Client: The target is nitrogen regulation protein NR(II) from Enterobacterales, possibly just one domain: MATGTQPDAGQILNSLINSILLVDDELAVHYANPAAQQLLAQSARKLFGTPLPELLSYFSLNIGLMRESLEAGQGFTDNEVTLVIDGRSHILSLTAQRLPDNFILLEMARWITSAA

The starting binder is an antibody Fv: VH: QVQLQQSGAELVRPGTSVKISCKASGYTFTEFTIGWVKQRPGHGLEWIGDIFPYDGKTNYNEKFKGKATLTADTSSSTAYMQLSSLTSEDSAVYFCATDLMRDDYWGQGTTLTVSS VL: DIQMTQSSSSFSVSLGDRTTITCKASEDIKKHLAWFQQKPGNAPRLLISGRGRLATGVPSRFSGSGSGKDYTLSITSLQTEDVATYYCQQYHSKPRTFGGGTKLEIK

This is the structural model for those sequences.
């Protein structure tokens, strides 16, 4: 007998290919789906409470511009954010949305890194 | 309620192998890493390594490379540690633990006795 | 590998007293330090993670502080249930490493 139970929100987030992060106003990580943990090459313990820029050797995100857009009640998109982890460069499309209680939802979509 | 249930105590002979299981429940198994820790009297706690069930990626303490092999079976939500070429130095209590965001959860421990 | 040193292997303390346990890392671990409590026959229990964050259900008489290489666990108003061995662990880099442990005993 098959169940009619739908996946919960956690199961949906865990199946996404895109990296999902929940951060506070200091960019400290409060949640990272498995894709984000894989991208950042860090366990959940180390991610939790750590400001996102401290986890990276380079991060091109214009935080000021992002905050300005979110304060205006708008979403934010940067289609060419570069970050460097363990000497590897990743070019990503990033979107940000303000959530209740001053959280920011970040979604990052990977560009296929050329093997050329 | 997050639980990690480990397999029972093992009494084995030198030169053999053993496989210790760690069955997870109460959370989505692929979401977080599973770490393994060895405890002997007089040697404190030693981190053996971890596995991320999402992609199967492992990290080993160099001291345990060649001794321990970590695997995960997502269909049964079970992590495994195989210890090979057993000696009396391998007699210990072994724990699995999940590296969650805010909290850790630990298995009850598996006592391994290697008897000549 | 980052070495973690707990200089005291044991303390005898009185109920109601304040005590501190120290842990020193061989290099800057950027506050990526956890404290665990372990009682005989049990698995370790997380008390505190980085930046002094208490784990769920841990009494507020426990607190953690420190930065760089030097970290402390404080227990105020010691209770009988606090008799245990306490370990620090760095999670700044892999391999994760533990201190040697500090056992609290009742006078």
């Amino acid at each position: 007998m098959a169940t009619g139970t739908q996946p919960d929100a956690g199961q949906i987030l865990n199946s996404l290919i895109n990296s999902i992060l929940l951060v506070d106003d200091e960019l400290a990580v409060h949640y990272a789906n498995p894709a984000a943990q894989q991208l950042l090459a860090q366990s959940a313990r180390k991610l939790f409470g750590t400001p996102l820029p401290e986890l990276l050797s380079y991060f091109s995100l214009n935080i000021g511009l992002m905050r300005e857009s979110l304060e205006a009640g708008q979403g934010f998109t940067d289609n060419e954010v570069t970050l460097v982890i363990d000497g590897r460069s990743h070019i990503l499309s990033l979107t940000a949305q303000r959530l209740p209680d001053n959280f920011i939802l970040l979604e990052m979509a990977r560009w296929i890194t050329s093997a050329a | 309620q997050v639980q990690l249930q480990q397999s029972g105590a093992e009494l084995v002979r030198p030169g053999t192998s053993v496989k210790i299981s760690c069955k997870a429940s109460g959370y989505t198994f692929t979401e977080f890493t599973i770490g393994w820790v060895k405890q002997r009297p007089g040697h404190g706690l030693e981190w053996i390594g971890d596995i991320f069930p999402y992609d199967g990626k492992t990290n080993y303490n160099e001291k345990f490379k060649g001794k321990a092999t970590l695997t995960a079976d997502t269909s049964s939500s079970t992590a495994y540690m195989q210890l090979s070429s057993l000696t009396s130095e391998d007699s210990a209590v072994y724990f699995c633990a999940t590296d969650l965001m805010r909290d850790d959860y630990w298995g009850q421990g598996t006592t391994l006795t290697v008897s000549s | 590998d980052i070495q973690m040193t707990q200089s005291s292997s044991s303390f005898s303390v009185s109920l109601g007293d304040r005590t501190t346990i120290t842990c020193k890392a061989s290099e800057d671990i950027k506050k990526h330090l956890a404290w665990f409590q372990q009682k005989p026959g049990n698995a370790p229990r997380l008390l505190i993670s980085g930046r002094g964050r208490l784990a769920t259900g841990v009494p507020s008489r426990f607190s953690g502080s420190g930065s760089g290489k030097d970290y402390t666990l404080s227990i105020t108003s010691l209770q009988t249930e606090d008799v245990a061995t306490y370990y620090c662990q760095q999670y700044h880099s892999k391999p994760r490493t533990f201190g040697g442990g500090t056992k609290l005993e009742i006078k």

What is the site like?

Consultant: It runs from Asn14, across the helical Pro34, Gln37 and Gln38, to the basic Arg45 and Lys46 and the aromatic Phe48. Target residues have no prefix; binder residues take H: or L: for heavy or light chain, each numbered sequentially. All structures and binding outcomes here are predictions, with no measurements behind them.

Client: Does H:M101F sacrifice binding strength?

Consultant: Yes, predicted strength falls sharply. In CDR-H3, H:Met101 nestles among Tyr31, Ala32, Ala44 and Phe48, whereas the variant has no reliable pose. Both side chains are hydrophobic, but a rigid ring probably cannot fit where flexible methionine does.

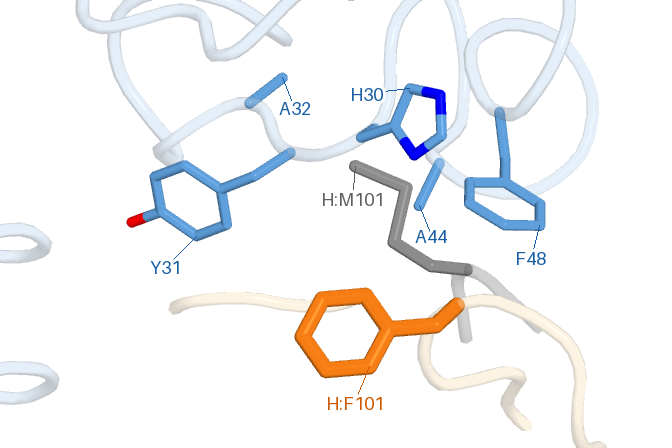
H:M101F overlaid on the parent pose, with the old side chain gray, the new orange, and target residues including Tyr31, Ala44 and Phe48 blue. Dashes in these pictures mark polar contacts in a single prediction; the text follows the consensus of the predictions, so the two can differ.

Client: True or false: L:R53Y with L:Y91K would favor binding.

Consultant: False; the pair is predicted to disfavor it strongly. L:Arg53 in CDR-L2 rests on Phe48, and L:Tyr91 in CDR-L3 on Arg45 and Lys46. The variant cannot be placed confidently. Those basic residues might repel lysine, but neither substitution is isolated.

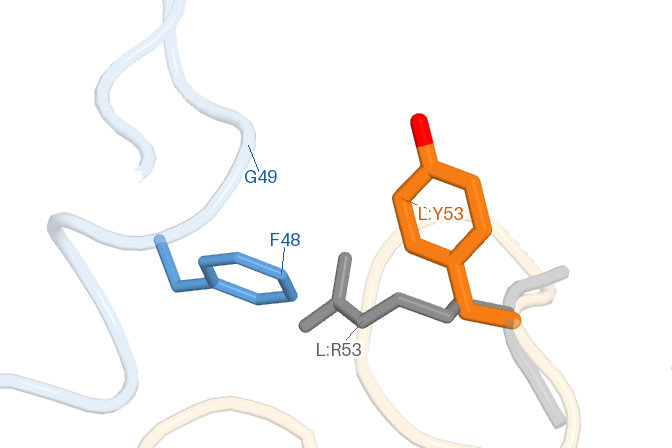
L:R53Y overlaid on the parent pose, with Phe48 and Gly49.

Client: How does H:F52R look for binding?

Consultant: Poor; modelled binding deteriorates greatly. The H:Phe52 ring in CDR-H2 lies against Pro34, Gln37 and Gln38. Arginine leaves the pose uncertain, perhaps because this helix surface prefers a broad, uncharged face.

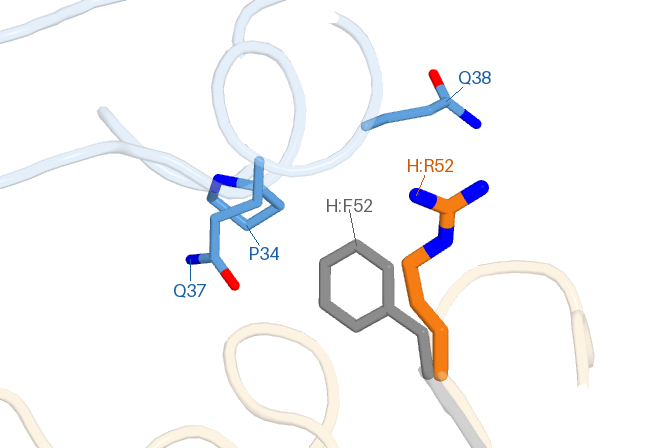
H:F52R overlaid on the parent pose, with Pro34, Gln37 and Gln38.

Client: Predict the direction in which H:E31Y with H:F52V shifts affinity.

Consultant: Downward; expected affinity drops steeply. H:Glu31 in CDR-H1 hydrogen-bonds to Asn14 and, through its backbone, to Gln37. No dependable pose emerges for the variant. Tyrosine may crowd Asn14, or valine may cover too little of the helix.

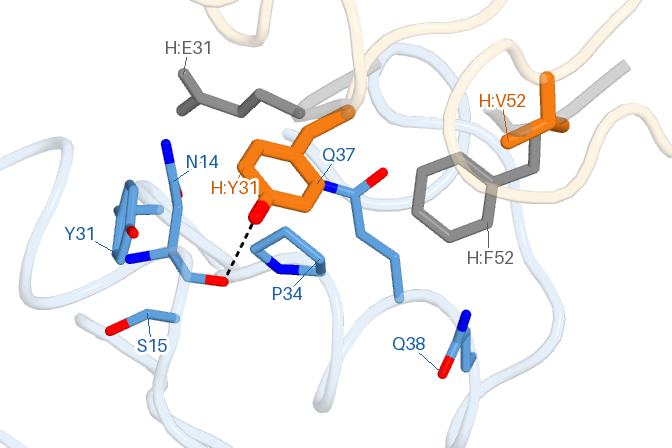
H:E31Y and H:F52V, with Asn14, Pro34, Gln37 and Gln38.

Client: Is H:Y54F with L:Y91K deleterious?

Consultant: Yes, severely so in the prediction. H:Tyr54 in CDR-H2 covers Pro34, Ala35 and Gln38; the variant's placement is unresolved. Phenylalanine removes only a hydroxyl, so suspicion falls on the recurring lysine, without proof.

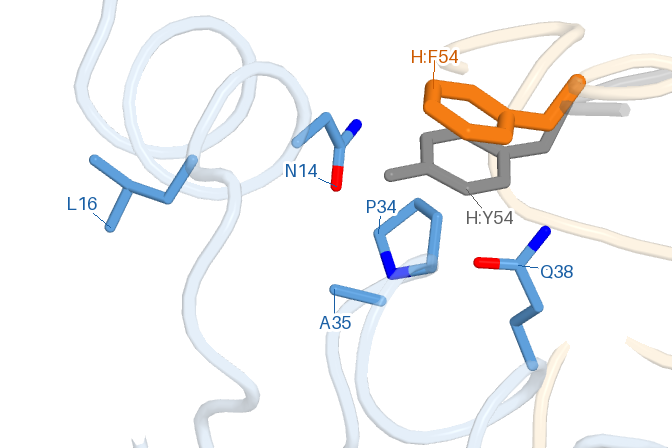
H:Y54F overlaid on the parent pose, with Pro34, Ala35 and Gln38.

Client: Does H:R102Y with H:D103P help or hurt?

Consultant: It hurts predicted binding badly. In CDR-H3, H:Arg102 leans on Phe48 while H:Asp103 only grazes Arg45. The variant lacks a trustworthy pose. Proline could distort the loop, or tyrosine could fit poorly.

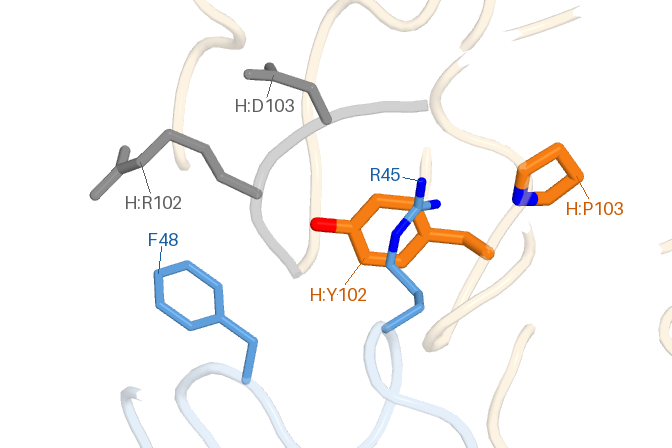
H:R102Y and H:D103P overlaid on the parent pose, with Arg45 and Phe48.

Client: Does H:D99E with H:L100G sacrifice binding strength?

Consultant: Yes, much of the computed strength is sacrificed. H:Asp99 in CDR-H3 forms a salt bridge with Arg45 and hydrogen-bonds to its backbone and to Ser43; H:Leu100 merely brushes Ala44 and Arg45. No clear pose remains. Glutamate may overreach, or glycine may loosen the loop.

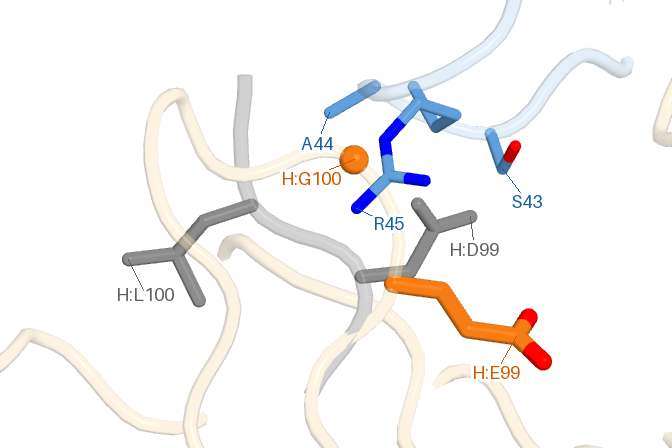
H:D99E and H:L100G overlaid on the parent pose, with Ser43, Ala44 and Arg45.

Client: True or false: relative to the parent sequence, still the original, L:R51Y would favor binding.

Consultant: True, as modelled. L:Arg51 in CDR-L2 makes a salt bridge with Glu54 and a hydrogen bond to the Gly49 backbone. Tyrosine trades these for packing against Gly49. Glycine leaves the backbone exposed, which plausibly suits a flat ring. This variant becomes the parent sequence.

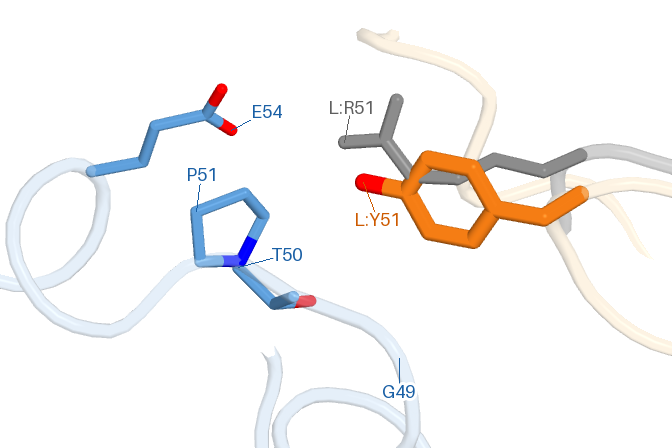
L:R51Y, with Gly49, Thr50, Pro51 and Glu54.

Client: How does H:D99A look for binding?

Consultant: Poor; predicted binding deteriorates drastically. Alanine cannot supply the aspartate's salt bridge to Arg45 or hydrogen bond to Ser43, and the pose becomes doubtful. This lone substitution suggests that the carboxylate itself matters.

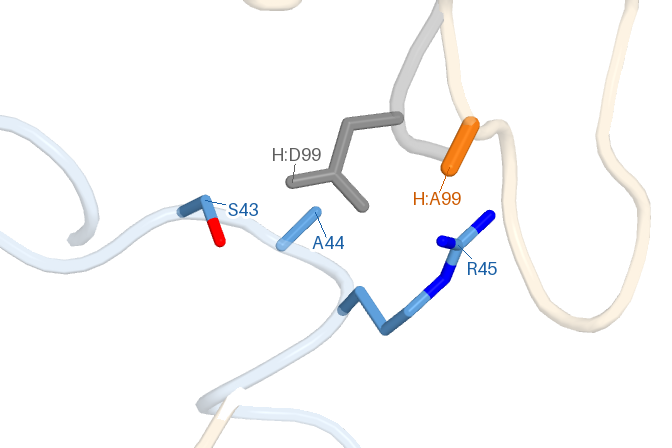
H:D99A overlaid on the parent pose, with Ser43, Ala44 and Arg45.

Client: Which way does H:Y54R shift affinity?

Consultant: Far downward, by prediction. The ring against Pro34, Ala35 and Gln38 is gone, and no convincing pose survives. As at H:Phe52, a flexible charged chain seems a poor replacement for an aromatic on this helix.

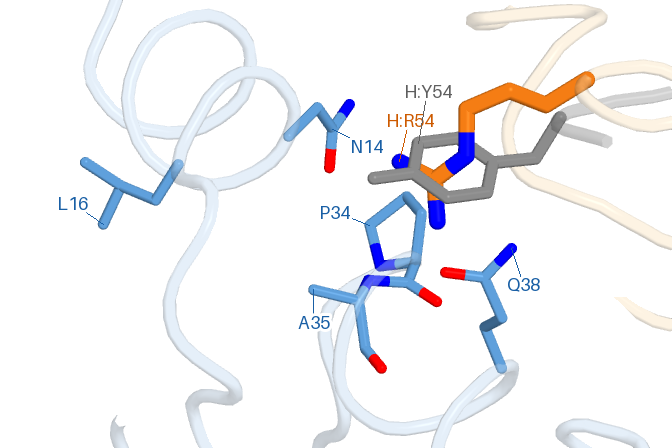
H:Y54R overlaid on the parent pose, with Pro34, Ala35 and Gln38.

Client: Is H:K57V deleterious?

Consultant: No, it is predicted to be roughly neutral. Neither lysine nor valine at this CDR-H2 position keeps a lasting contact with the target, which probably explains the indifference. The parent sequence retains lysine.

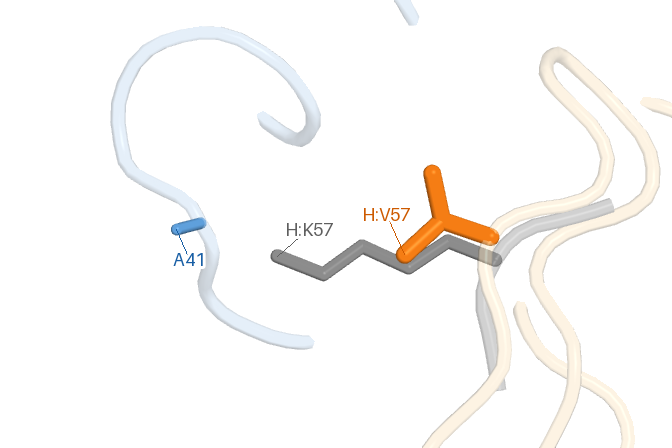
H:K57V, with Ala41.

Client: Does L:Y91H help or hurt?

Consultant: It helps modelled binding and is carried forward. Histidine lies against Arg45 and Lys46 just as tyrosine does. Elsewhere, H:Glu31 gains a hydrogen bond to Tyr31 and packing with Pro34, and H:Met101 reaches Leu47, while H:Phe52 and H:Asp55 lose packing with Gln38. A smaller ring may let the interface resettle, and unlike lysine it is usually uncharged.

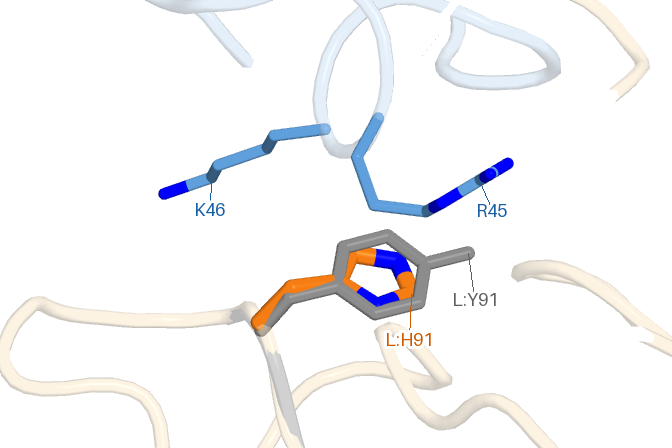
L:Y91H, with Arg45 and Lys46.

Client: Does H:E31S with L:R53Y sacrifice binding strength?

Consultant: No, predicted strength improves, and both join the parent sequence. Serine gives up glutamate's packing with Asn14 and Pro34 and its bond to Tyr31, but hydrogen-bonds to Asn14 and keeps the backbone bond to Gln37. L:Tyr53 stays against Phe48 and Gly49, losing the salt bridge that arginine by now makes with Asp24. H:Thr28 gains contact with Gly10. Neither substitution earns sole credit, though L:Y91K now looks likelier to explain the earlier loss alongside L:R53Y.

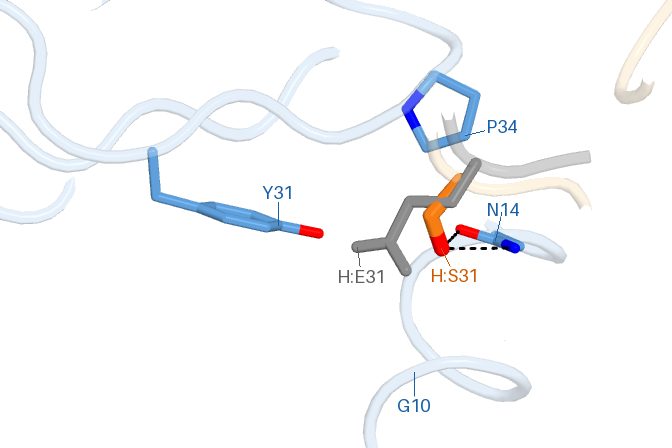
H:E31S, with Gly10, Asn14, Tyr31 and Pro34.

Client: True or false: H:T28N would favor binding.

Consultant: False; it is expected to disfavor binding. H:Thr28 in CDR-H1 sits against Gly10 and Gln11, whereas asparagine only skims them, along with Asp8 and Asn14. Threonine's compact, branched shape probably fits this helix more closely.

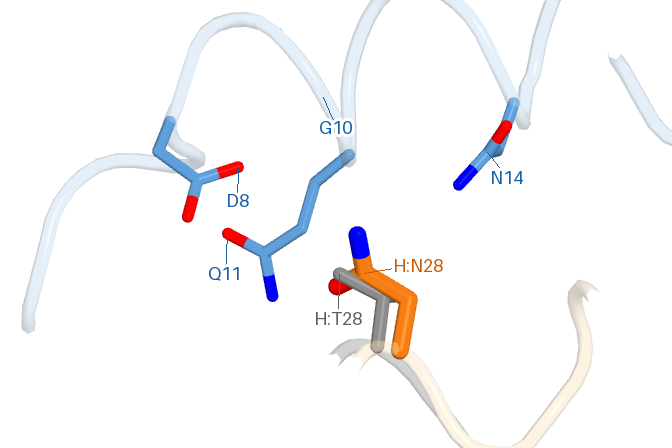
H:T28N, with Asp8, Gly10, Gln11 and Asn14.

Client: How does H:R102E look for binding?

Consultant: Poor; computed binding deteriorates. Glutamate rests on Phe48 as arginine does, so the contacts do not explain the loss. The reversed charge or shorter reach might contribute.

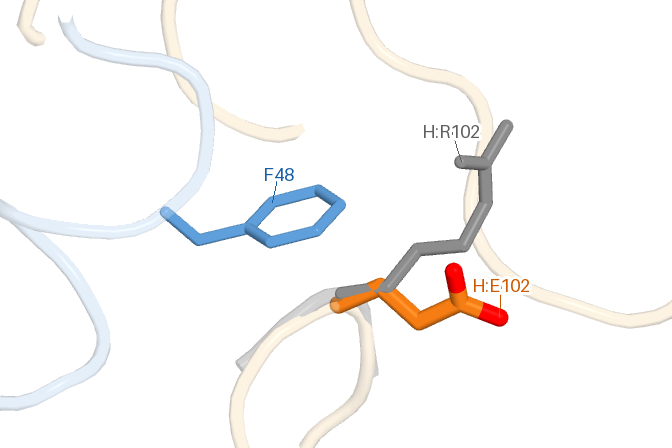
H:R102E, with Phe48.

Client: Predict the direction in which L:Y51N shifts affinity.

Consultant: Downward; expected affinity drops. In the current parent sequence, L:Tyr51 spans Gly49, Thr50 and Pro51 and hydrogen-bonds to Glu54. Asparagine holds no stable contact, and L:His91 loses its packing with Lys46. The small amide apparently lacks the ring's reach and surface.

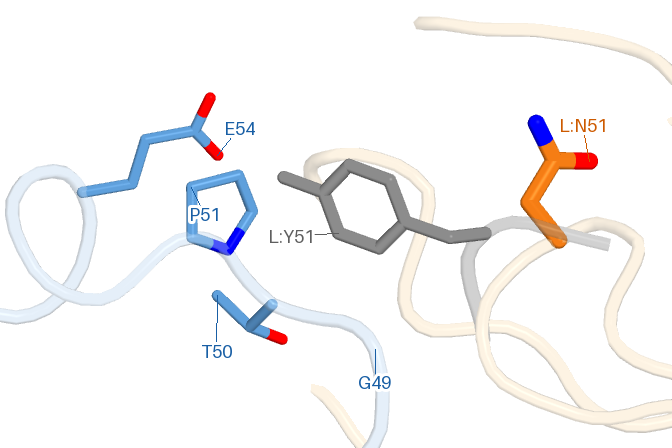
L:Y51N, with Gly49, Thr50, Pro51 and Glu54.

Client: Is H:T30I deleterious?

Consultant: Yes, it is predicted to be. H:Thr30 in CDR-H1 hydrogen-bonds to Asn14; isoleucine only presses against it, and H:Thr28 loses its packing with Gly10 and Gln11. The hydroxyl may help position this stretch of loop.

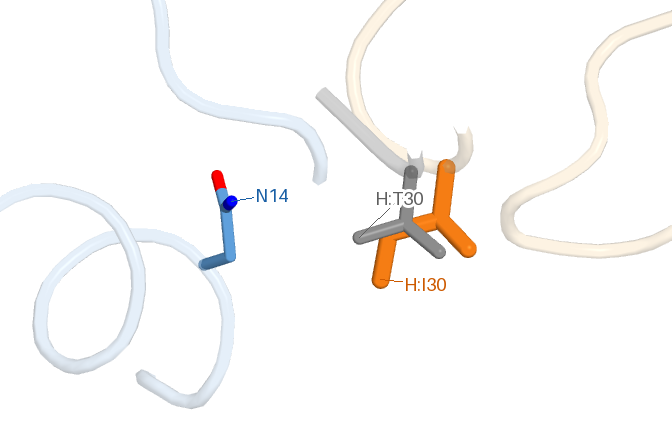
H:T30I, with Asn14.

Client: Does H:R102W help or hurt?

Consultant: It hurts modelled binding greatly. Arginine lies against Phe48, but with tryptophan the complex has no reliable arrangement. Bulky rings may not fit here, which would agree with the earlier tyrosine-containing variant and the milder loss with flexible glutamate.

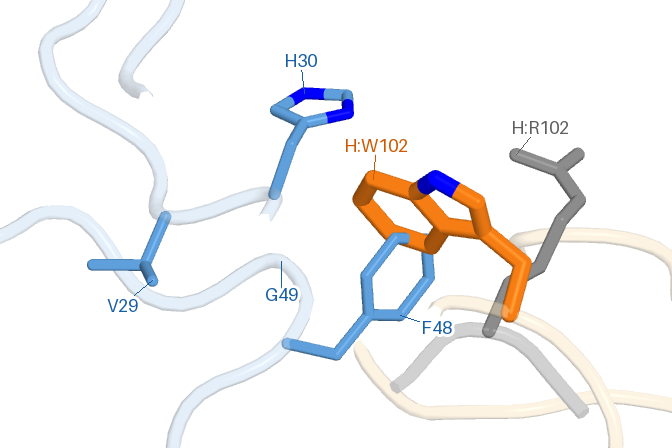
H:R102W overlaid on the parent pose, with Val29, His30, Phe48 and Gly49.

Client: Which design is best overall?

Consultant: The one carrying H:E31S, L:R51Y, L:R53Y and L:Y91H. It has a confidently modelled interface and is predicted to bind far better than the start: VH: QVQLQQSGAELVRPGTSVKISCKASGYTFTSFTIGWVKQRPGHGLEWIGDIFPYDGKTNYNEKFKGKATLTADTSSSTAYMQLSSLTSEDSAVYFCATDLMRDDYWGQGTTLTVSS VL: DIQMTQSSSSFSVSLGDRTTITCKASEDIKKHLAWFQQKPGNAPRLLISGYGYLATGVPSRFSGSGSGKDYTLSITSLQTEDVATYYCQQHHSKPRTFGGGTKLEIK

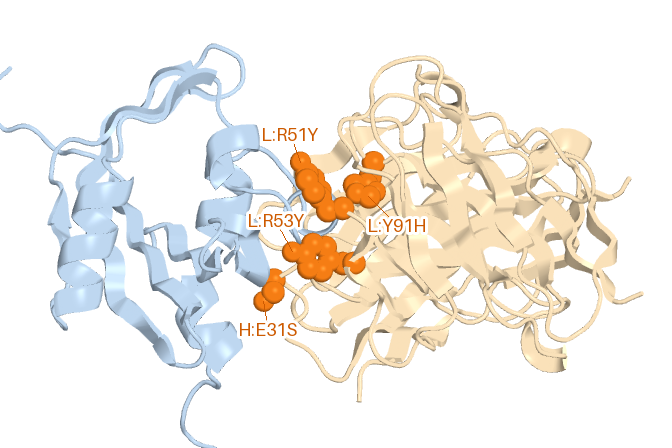
The whole final complex, with the target pale blue, the binder pale orange, and side chains differing from the start as orange spheres.

Client: What does this target want from a binder?

Consultant: The predictions favor acidic partners for Arg45, supplied by H:Asp99 and H:Asp104, with the small ring of L:His91 against Arg45 and Lys46. Around Phe48 they favor flexible H:Met101 and H:Arg102. Aromatic faces suit two patches: H:Phe52 and H:Tyr54 on the Pro34 helix, and L:Tyr51 on the Gly49 loop, with L:Tyr53 alongside. Small hydroxyl-bearing residues suit the stretch from Gly10 to Asn14, where H:Thr28 packs and H:Thr30 and H:Ser31 hydrogen-bond. The support for H:Ser31 and L:Tyr53 comes only as a pair.

The predictions argue against removing the H:Asp99 carboxylate, replacing the CDR-H2 rings with arginine, putting bulky rings in place of H:Met101 or H:Arg102, or making the latter acidic. They also disfavor asparagine for L:Tyr51 or H:Thr28, isoleucine for H:Thr30, and probably a lysine facing Arg45 and Lys46.